The starting design is a 67-residue, three-helix minibinder set against a mostly helical surface of the TcaR transcription regulator from Staphylococcus massiliensis. All structures and outcomes described here are computed, and none has been checked by experiment.

Target sequence: MSQEQIKNHIDFLGKFINDIHAFETKILQSIRADYQISAEQSHVISLLAYEKLLTLTEITEFQGVNKAAVSRRIKKLINLDMVKWTSDGPLEDKRYKYITLTEKGRSYVEHSKTVISDLAQTMLSDLSIEEVDHVRQVLEIVDDRLNEYVNNYAQHK

Starting design: QKSPFEKAFDSLMRVKFKTRRILRLAGEEGREEAEKAIFSIVLKAVKETGANISLLYLILSFIFSSS

A model of the two together, with the target as the first chain:
Amino acid sequence: MSQEQIKNHIDFLGKFINDIHAFETKILQSIRADYQISAEQSHVISLLAYEKLLTLTEITEFQGVNKAAVSRRIKKLINLDMVKWTSDGPLEDKRYKYITLTEKGRSYVEHSKTVISDLAQTMLSDLSIEEVDHVRQVLEIVDDRLNEYVNNYAQHK
Amino acid sequence: QKSPFEKAFDSLMRVKFKTRRILRLAGEEGREEAEKAIFSIVLKAVKETGANISLLYLILSFIFSSS
């Protein structure tokens, strides 16, 4: 793949990213309203659904805004009973405070998964079960290779 | 028991969040190069498995969609 071909695909993706984001936002809008959360707050919840436990610093790295803005988002999510502080982390890091989902936060995630799964099924409706499994296979290979790439930035080897 | 769609979606979310982490670790200076590397990883995986090229566009669109 040439650099020019990669650049053309990235330019094309700009249009698709905007369209997918707008569509995702519309579908999830009513669920977010039921839980009284913003789109930015829902992204924190989705991140915690995947990572399970994160420090404030780690969430800040993912969000790409300053730490004070993230802290305000977390405070509001705590007030909504969507997330909570815990010191019970993996790897015996009890000196760190972690943020995790509450039961209500997990309920939002499960409801959102159902809606997103239905969307994904609709978008992939032309694909056989074998072709859907092909997508999973591609993603697992990508996931493995991204682990190697992340290790270059994580410094632990 | 998870359906094939749920399994694919779970894998997609794992890749999406790792991509976000890589882009943040790369910073503003390294972002374009990191995006190109991620694109190449996805493209190679699509080619190696024989998956339909339209799946490449679907996967990349979701991975790079912002919060």

Binder helix 1 runs along the target from I129 to Y153, also reaching Y50 and forming salt bridges with K113 and D143. Helix 2 lies against target V138, I141, V142 and R145, while helix 3 meets target H9, F12, L124 and V135. Each trial modifies the best design so far, the incumbent, and is compared with it.

Trial 1, S61A, comes out level with the starting design in the prediction. The helix 3 serine only grazes target L13, F16, I17 and I20, whereas alanine rests against F16 and I17. Removing a hydroxyl suits these nonpolar surroundings in principle, but brings no clear advantage, and serine stays.

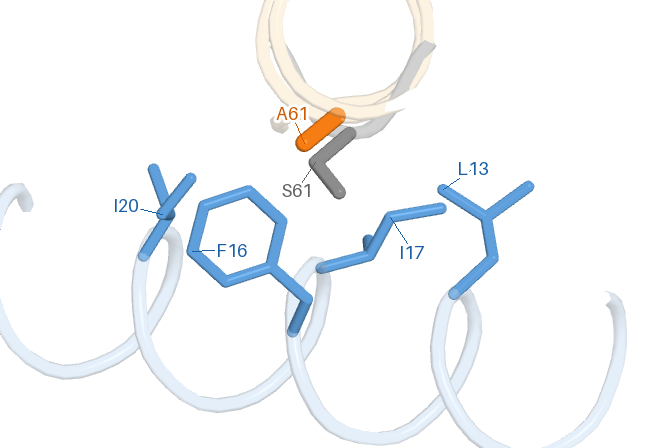
S61A is shown with the old side chain in gray, the new one in orange, and target L13, F16, I17 and I20 in blue. Only one of the repeated predictions is pictured each time, with dashes for its possible hydrogen bonds; the text goes by what most predictions agree on, which may be fewer bonds.

Trial 2, S61V, also leaves predicted binding about the same. Valine settles against target I20; elsewhere, binder R21 reaches target V150 and binder D10 loses its salt bridge to target K113. Neither small nonpolar replacement at position 61 is kept.

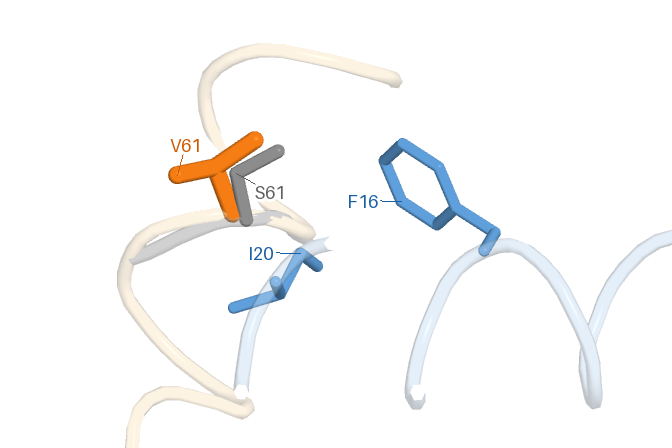
S61V appears beside target F16 and I20, with the old binder overlaid on the new pose.

In trial 3, S67L makes no appreciable difference to the prediction. The binder's terminal serine lightly touches target H21 and H43, while leucine finds target L28 and I116. A hydrophobic contact may be worth little at a potentially mobile chain end, and the starting design stands.

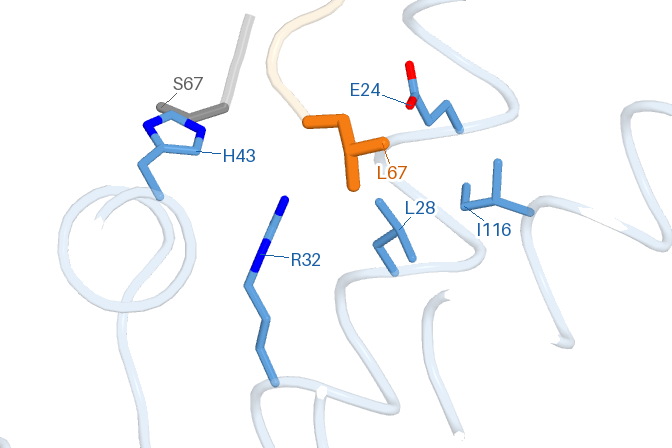
S67L is shown with target E24, L28, R32, H43 and I116, the old binder superimposed on the new pose.

Trial 4, R14K + A51L, is expected to bind about as well as the incumbent. In helix 1, lysine gives up arginine's contact with target Y50, keeps the salt bridge to D143 and adds one to E140. In the loop after helix 2, leucine extends alanine's contact with target H134 to V135 and V138. Gains and losses may offset each other, and the pair is not adopted.

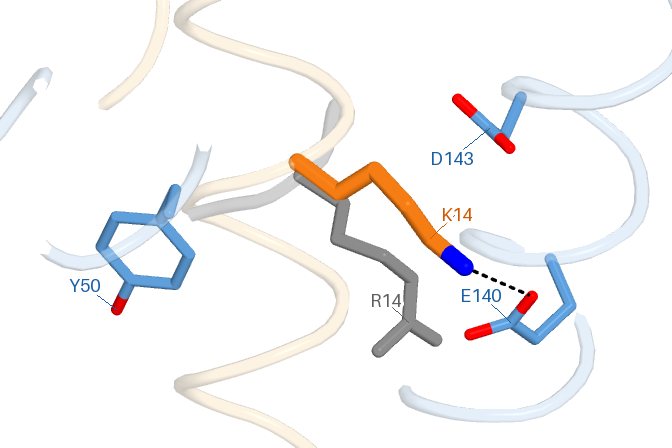
R14K is drawn with target Y50, E140 and D143.

Trial 5, F5W + A45E, comes out ahead in the prediction. Near the start of helix 1, phenylalanine contacts target Q121 and V132; the larger tryptophan keeps both and adds A120, L124 and L127. In helix 2, glutamate retains alanine's contact with target I141, adds V142 and forms a salt bridge with R145, which loses its bridge to binder E48. Fuller coverage of a nonpolar patch and a better placed charge are both plausible causes, but the trial cannot separate them. Both substitutions enter the incumbent.

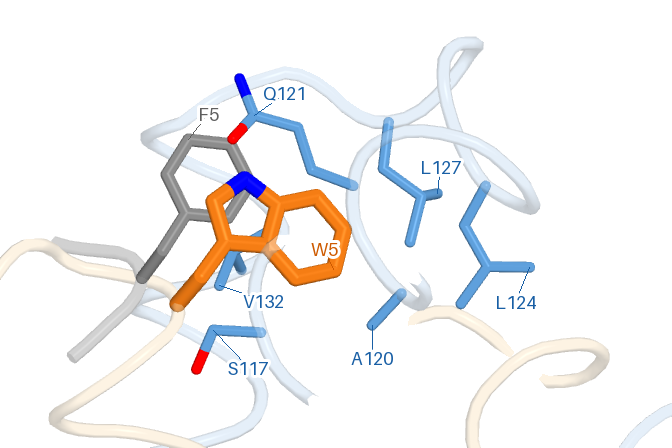
F5W is shown among target S117, A120, Q121, L124, L127 and V132.

With K7R in trial 6, the prediction hardly moves. The helix 1 lysine lies against target R136, and arginine places its own positive charge close to that residue. The exchange leaves like charges side by side and is not retained.

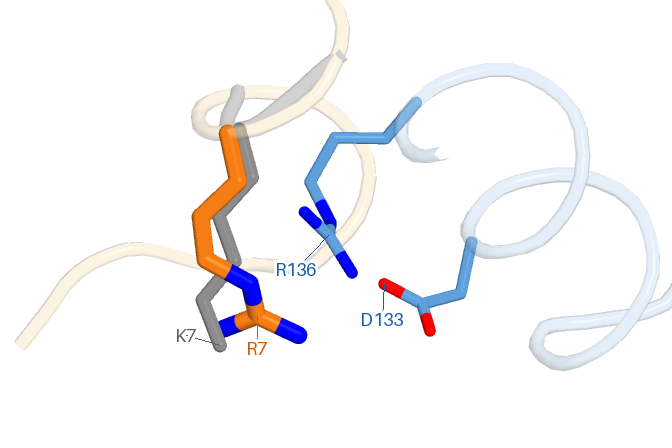
K7R appears next to target D133 and R136.

Trial 7, R21Y + A34V, ties with the incumbent in the prediction. Arginine in helix 1 contacts target F62, and tyrosine spreads to E61 and V150 as well. Valine in helix 2 firms up alanine's marginal contact with target Y149. Losses elsewhere, including that of binder Y57 with target L13, may cancel the added packing, and neither substitution is kept.

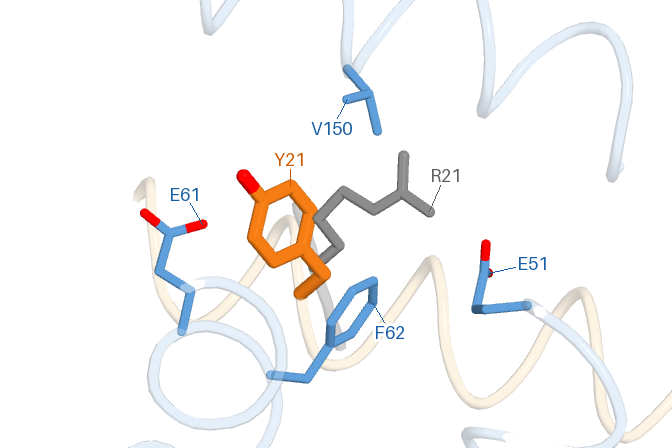
R21Y is drawn with target E51, E61, F62 and V150.

Trial 8, L58I + F62W, yields no clear change in expected binding. Both positions are in helix 3, where isoleucine preserves leucine's contact with target L124. Tryptophan lies against target I20, E24 and I116, whereas phenylalanine only skims E24. Meanwhile, binder R14 loses a salt bridge to target E140. The extra bulk brings no net benefit in this pair, so the incumbent stays.

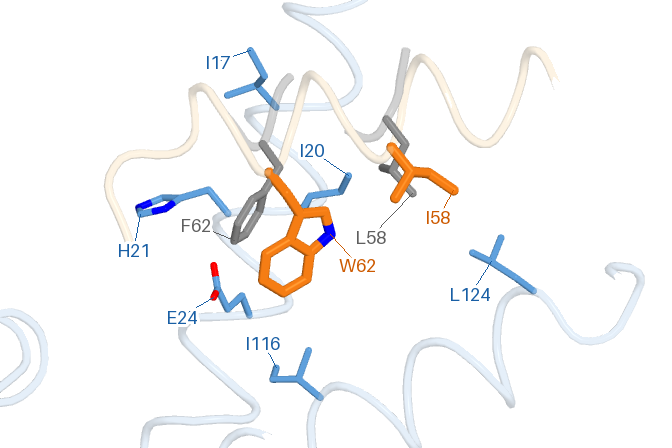
L58I + F62W is shown with target I17, I20, H21, E24, I116 and L124.

In trial 9, I22V + V46A comes out neither ahead nor behind in the prediction. Shortening position 22 in helix 1 keeps target Y149 but trades L146 and V150 for Y153. Position 46 in helix 2 only brushes target V138 with either side chain. The smaller residues appear tolerated but are not carried forward.

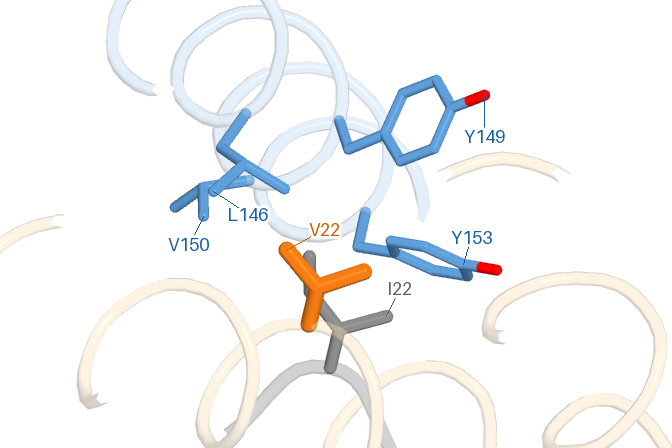
I22V appears among target L146, Y149, V150 and Y153.

Trial 10, K47E, leaves predicted binding essentially unchanged. The helix 2 lysine makes glancing contact with target M1, and glutamate has no consistent partner. This position probably lies too far toward the edge for charge reversal to matter, and lysine remains.

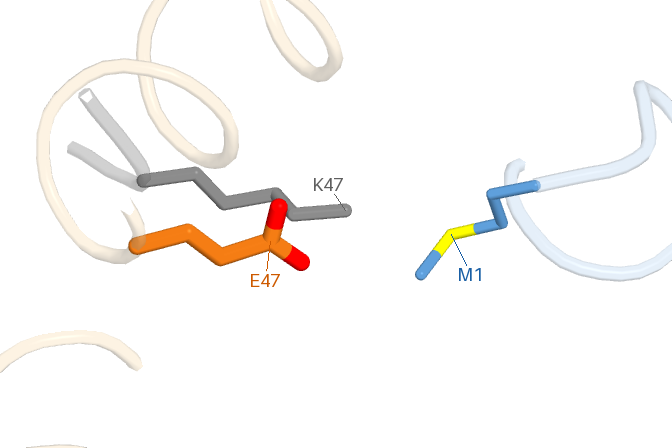
K47E is shown with target M1.

L55M, in trial 11, is expected to match the incumbent. Leucine and methionine both rest against target L127 and V135 from helix 3. Similar size and hydrophobicity probably let either do the same job, and leucine is retained.

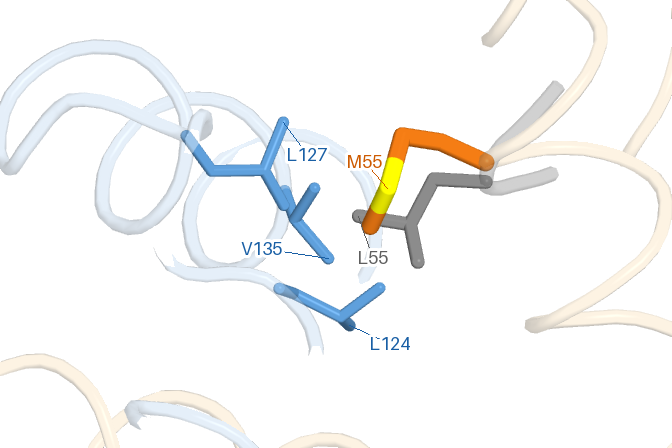
L55M is drawn beside target L124, L127 and V135.

Trial 12, D10Y + K36Q, is expected to be a far weaker binder. Aspartate in helix 1 forms a salt bridge with target K113; tyrosine still touches that lysine but cannot pair with its charge. The bridge from binder R14 to target E140 also disappears. Position 36 in helix 2 has no persistent target contact before or after, so D10Y is the likelier cause, although it is not isolated. The K113 bridge may not be the whole explanation, since trial 2 loses it without penalty. Both substitutions are discarded.

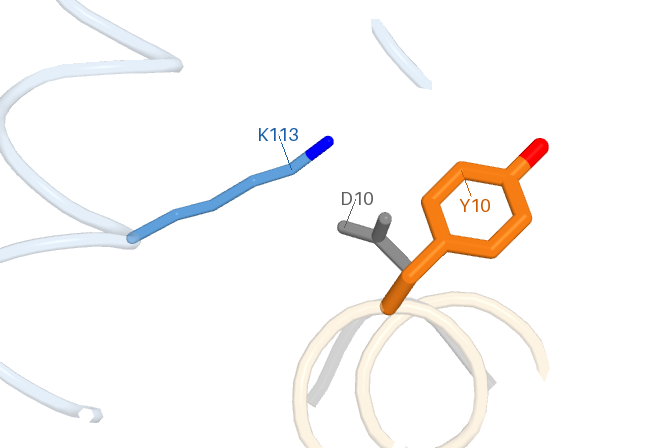
D10Y appears next to target K113.

In trial 13, A51L alone comes out ahead in the prediction and joins the incumbent. The loop alanine scarcely reaches target H134 and V138, whereas leucine sits against V135 and V138. Covering these valines plausibly outweighs the lost contacts of binder L55 with target V135 and binder I59 with target L139. The same substitution gave no gain in trial 4, so either R14K masked its benefit or the benefit depends on the substitutions adopted since.

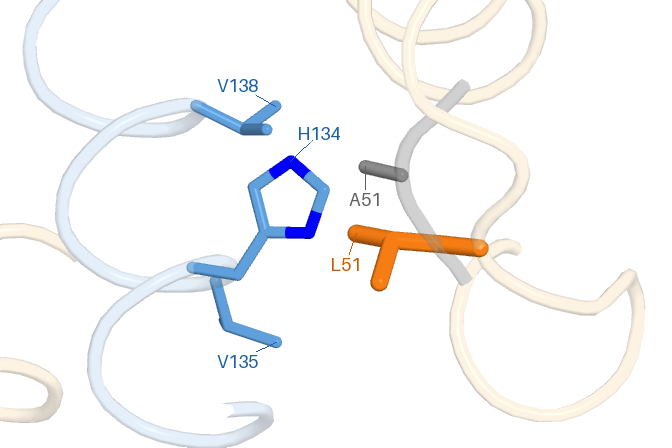
A51L is shown with target H134, V135 and V138.

Trial 14, R21S + I41V, is on a par with the new incumbent in the prediction. Serine gives up arginine's packing against target F62 and V150, leaving only faint contacts. In helix 2, valine keeps isoleucine's partners, target V142 and R145, and adds L146 and Y149. One change may compensate for the other, and neither is adopted.

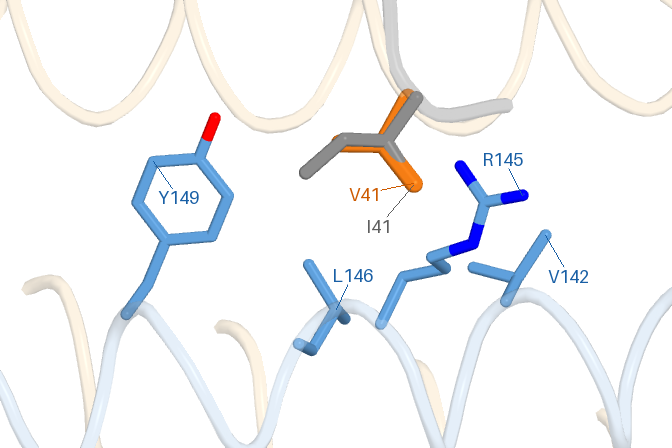
I41V is drawn among target V142, R145, L146 and Y149.

For trial 15, R24S + S65A, expected binding is again about the same. Arginine in helix 1 lies against target E61 and F62, while serine instead hydrogen-bonds to the E61 backbone. In the binder's tail, position 65 remains only loosely in touch with target I17, I20 and H21. The hydrogen bond may stand in for the lost packing, and the incumbent is unchanged.

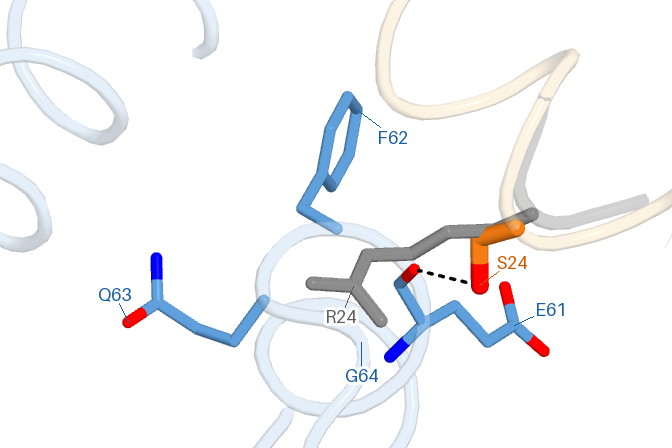
R24S appears with target E61, F62, Q63 and G64.

Trial 16, K7Q, has little effect on the prediction. Lysine here only grazes target R136, as does glutamine. Together with K7R, this suggests that the nearby like charge costs little, and lysine stays.

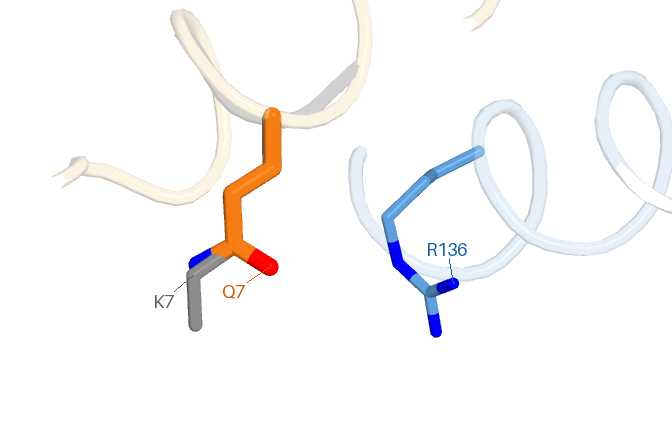
K7Q is shown beside target R136.

Trial 17, F9Y + L43F, is expected to be a stronger binder. Tyrosine in helix 1 contacts target K113 and I116, just as phenylalanine did, and position 43 in helix 2 contacts target M1 before and after. One substitution adds a hydroxyl and the other an aromatic ring, but the unchanged partners do not explain the gain or show which is responsible. Both are kept.

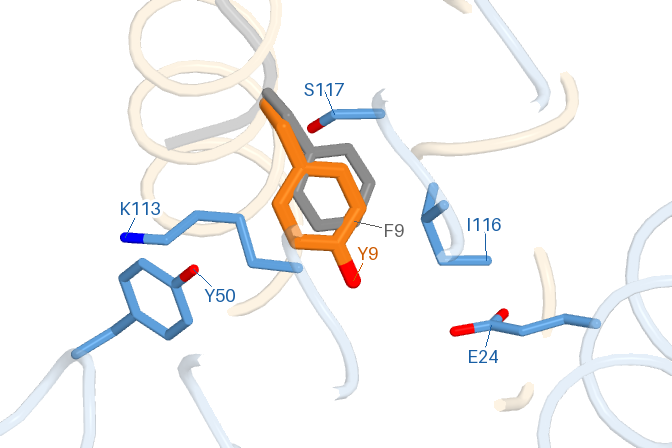
F9Y is drawn with target E24, Y50, K113, I116 and S117.

The best design overall carries F5W + F9Y + L43F + A45E + A51L. It is expected to be a far stronger binder than the starting design, and its interface is modelled with confidence.

Final design: QKSPWEKAYDSLMRVKFKTRRILRLAGEEGREEAEKAIFSIVFKEVKETGLNISLLYLILSFIFSSS

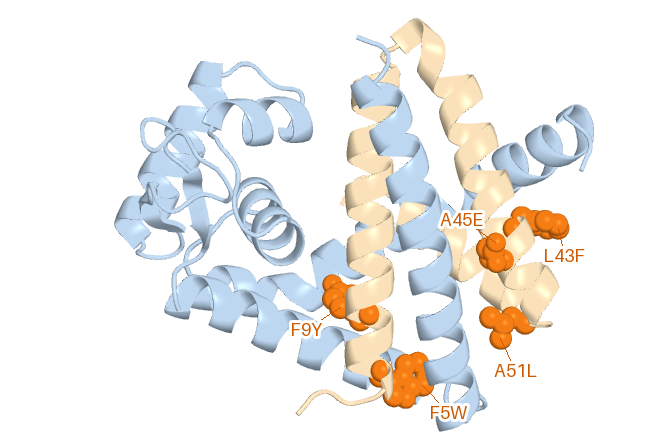
The final complex is shown with the target in pale blue, the binder in pale orange and the side chains that differ from the start as orange spheres.

Against this target, the predictions favor broad nonpolar packing flanked by complementary charges. The clearest single preference is for leucine over alanine at binder position 51, against target V135. Tryptophan at 5, over target A120, L124, L127 and V132, is favored together with glutamate at 45, opposite target R145. Tyrosine at 9 and phenylalanine at 43 are likewise supported only as a pair. The modelled interface also rests on positions never varied: hydrophobic binder V15, F17 and F39, binder K18 paired with target D143, and binder Y57 hydrogen-bonded to target H9.

The predictions favor keeping a small acidic side chain at binder position 10, near target K113, and avoiding a bulky neutral one, although that evidence comes from a double substitution. They show no reward for the charge changes tried at binder positions 7 and 47, or for the extra nonpolar contact tried at 61, 62 and 67.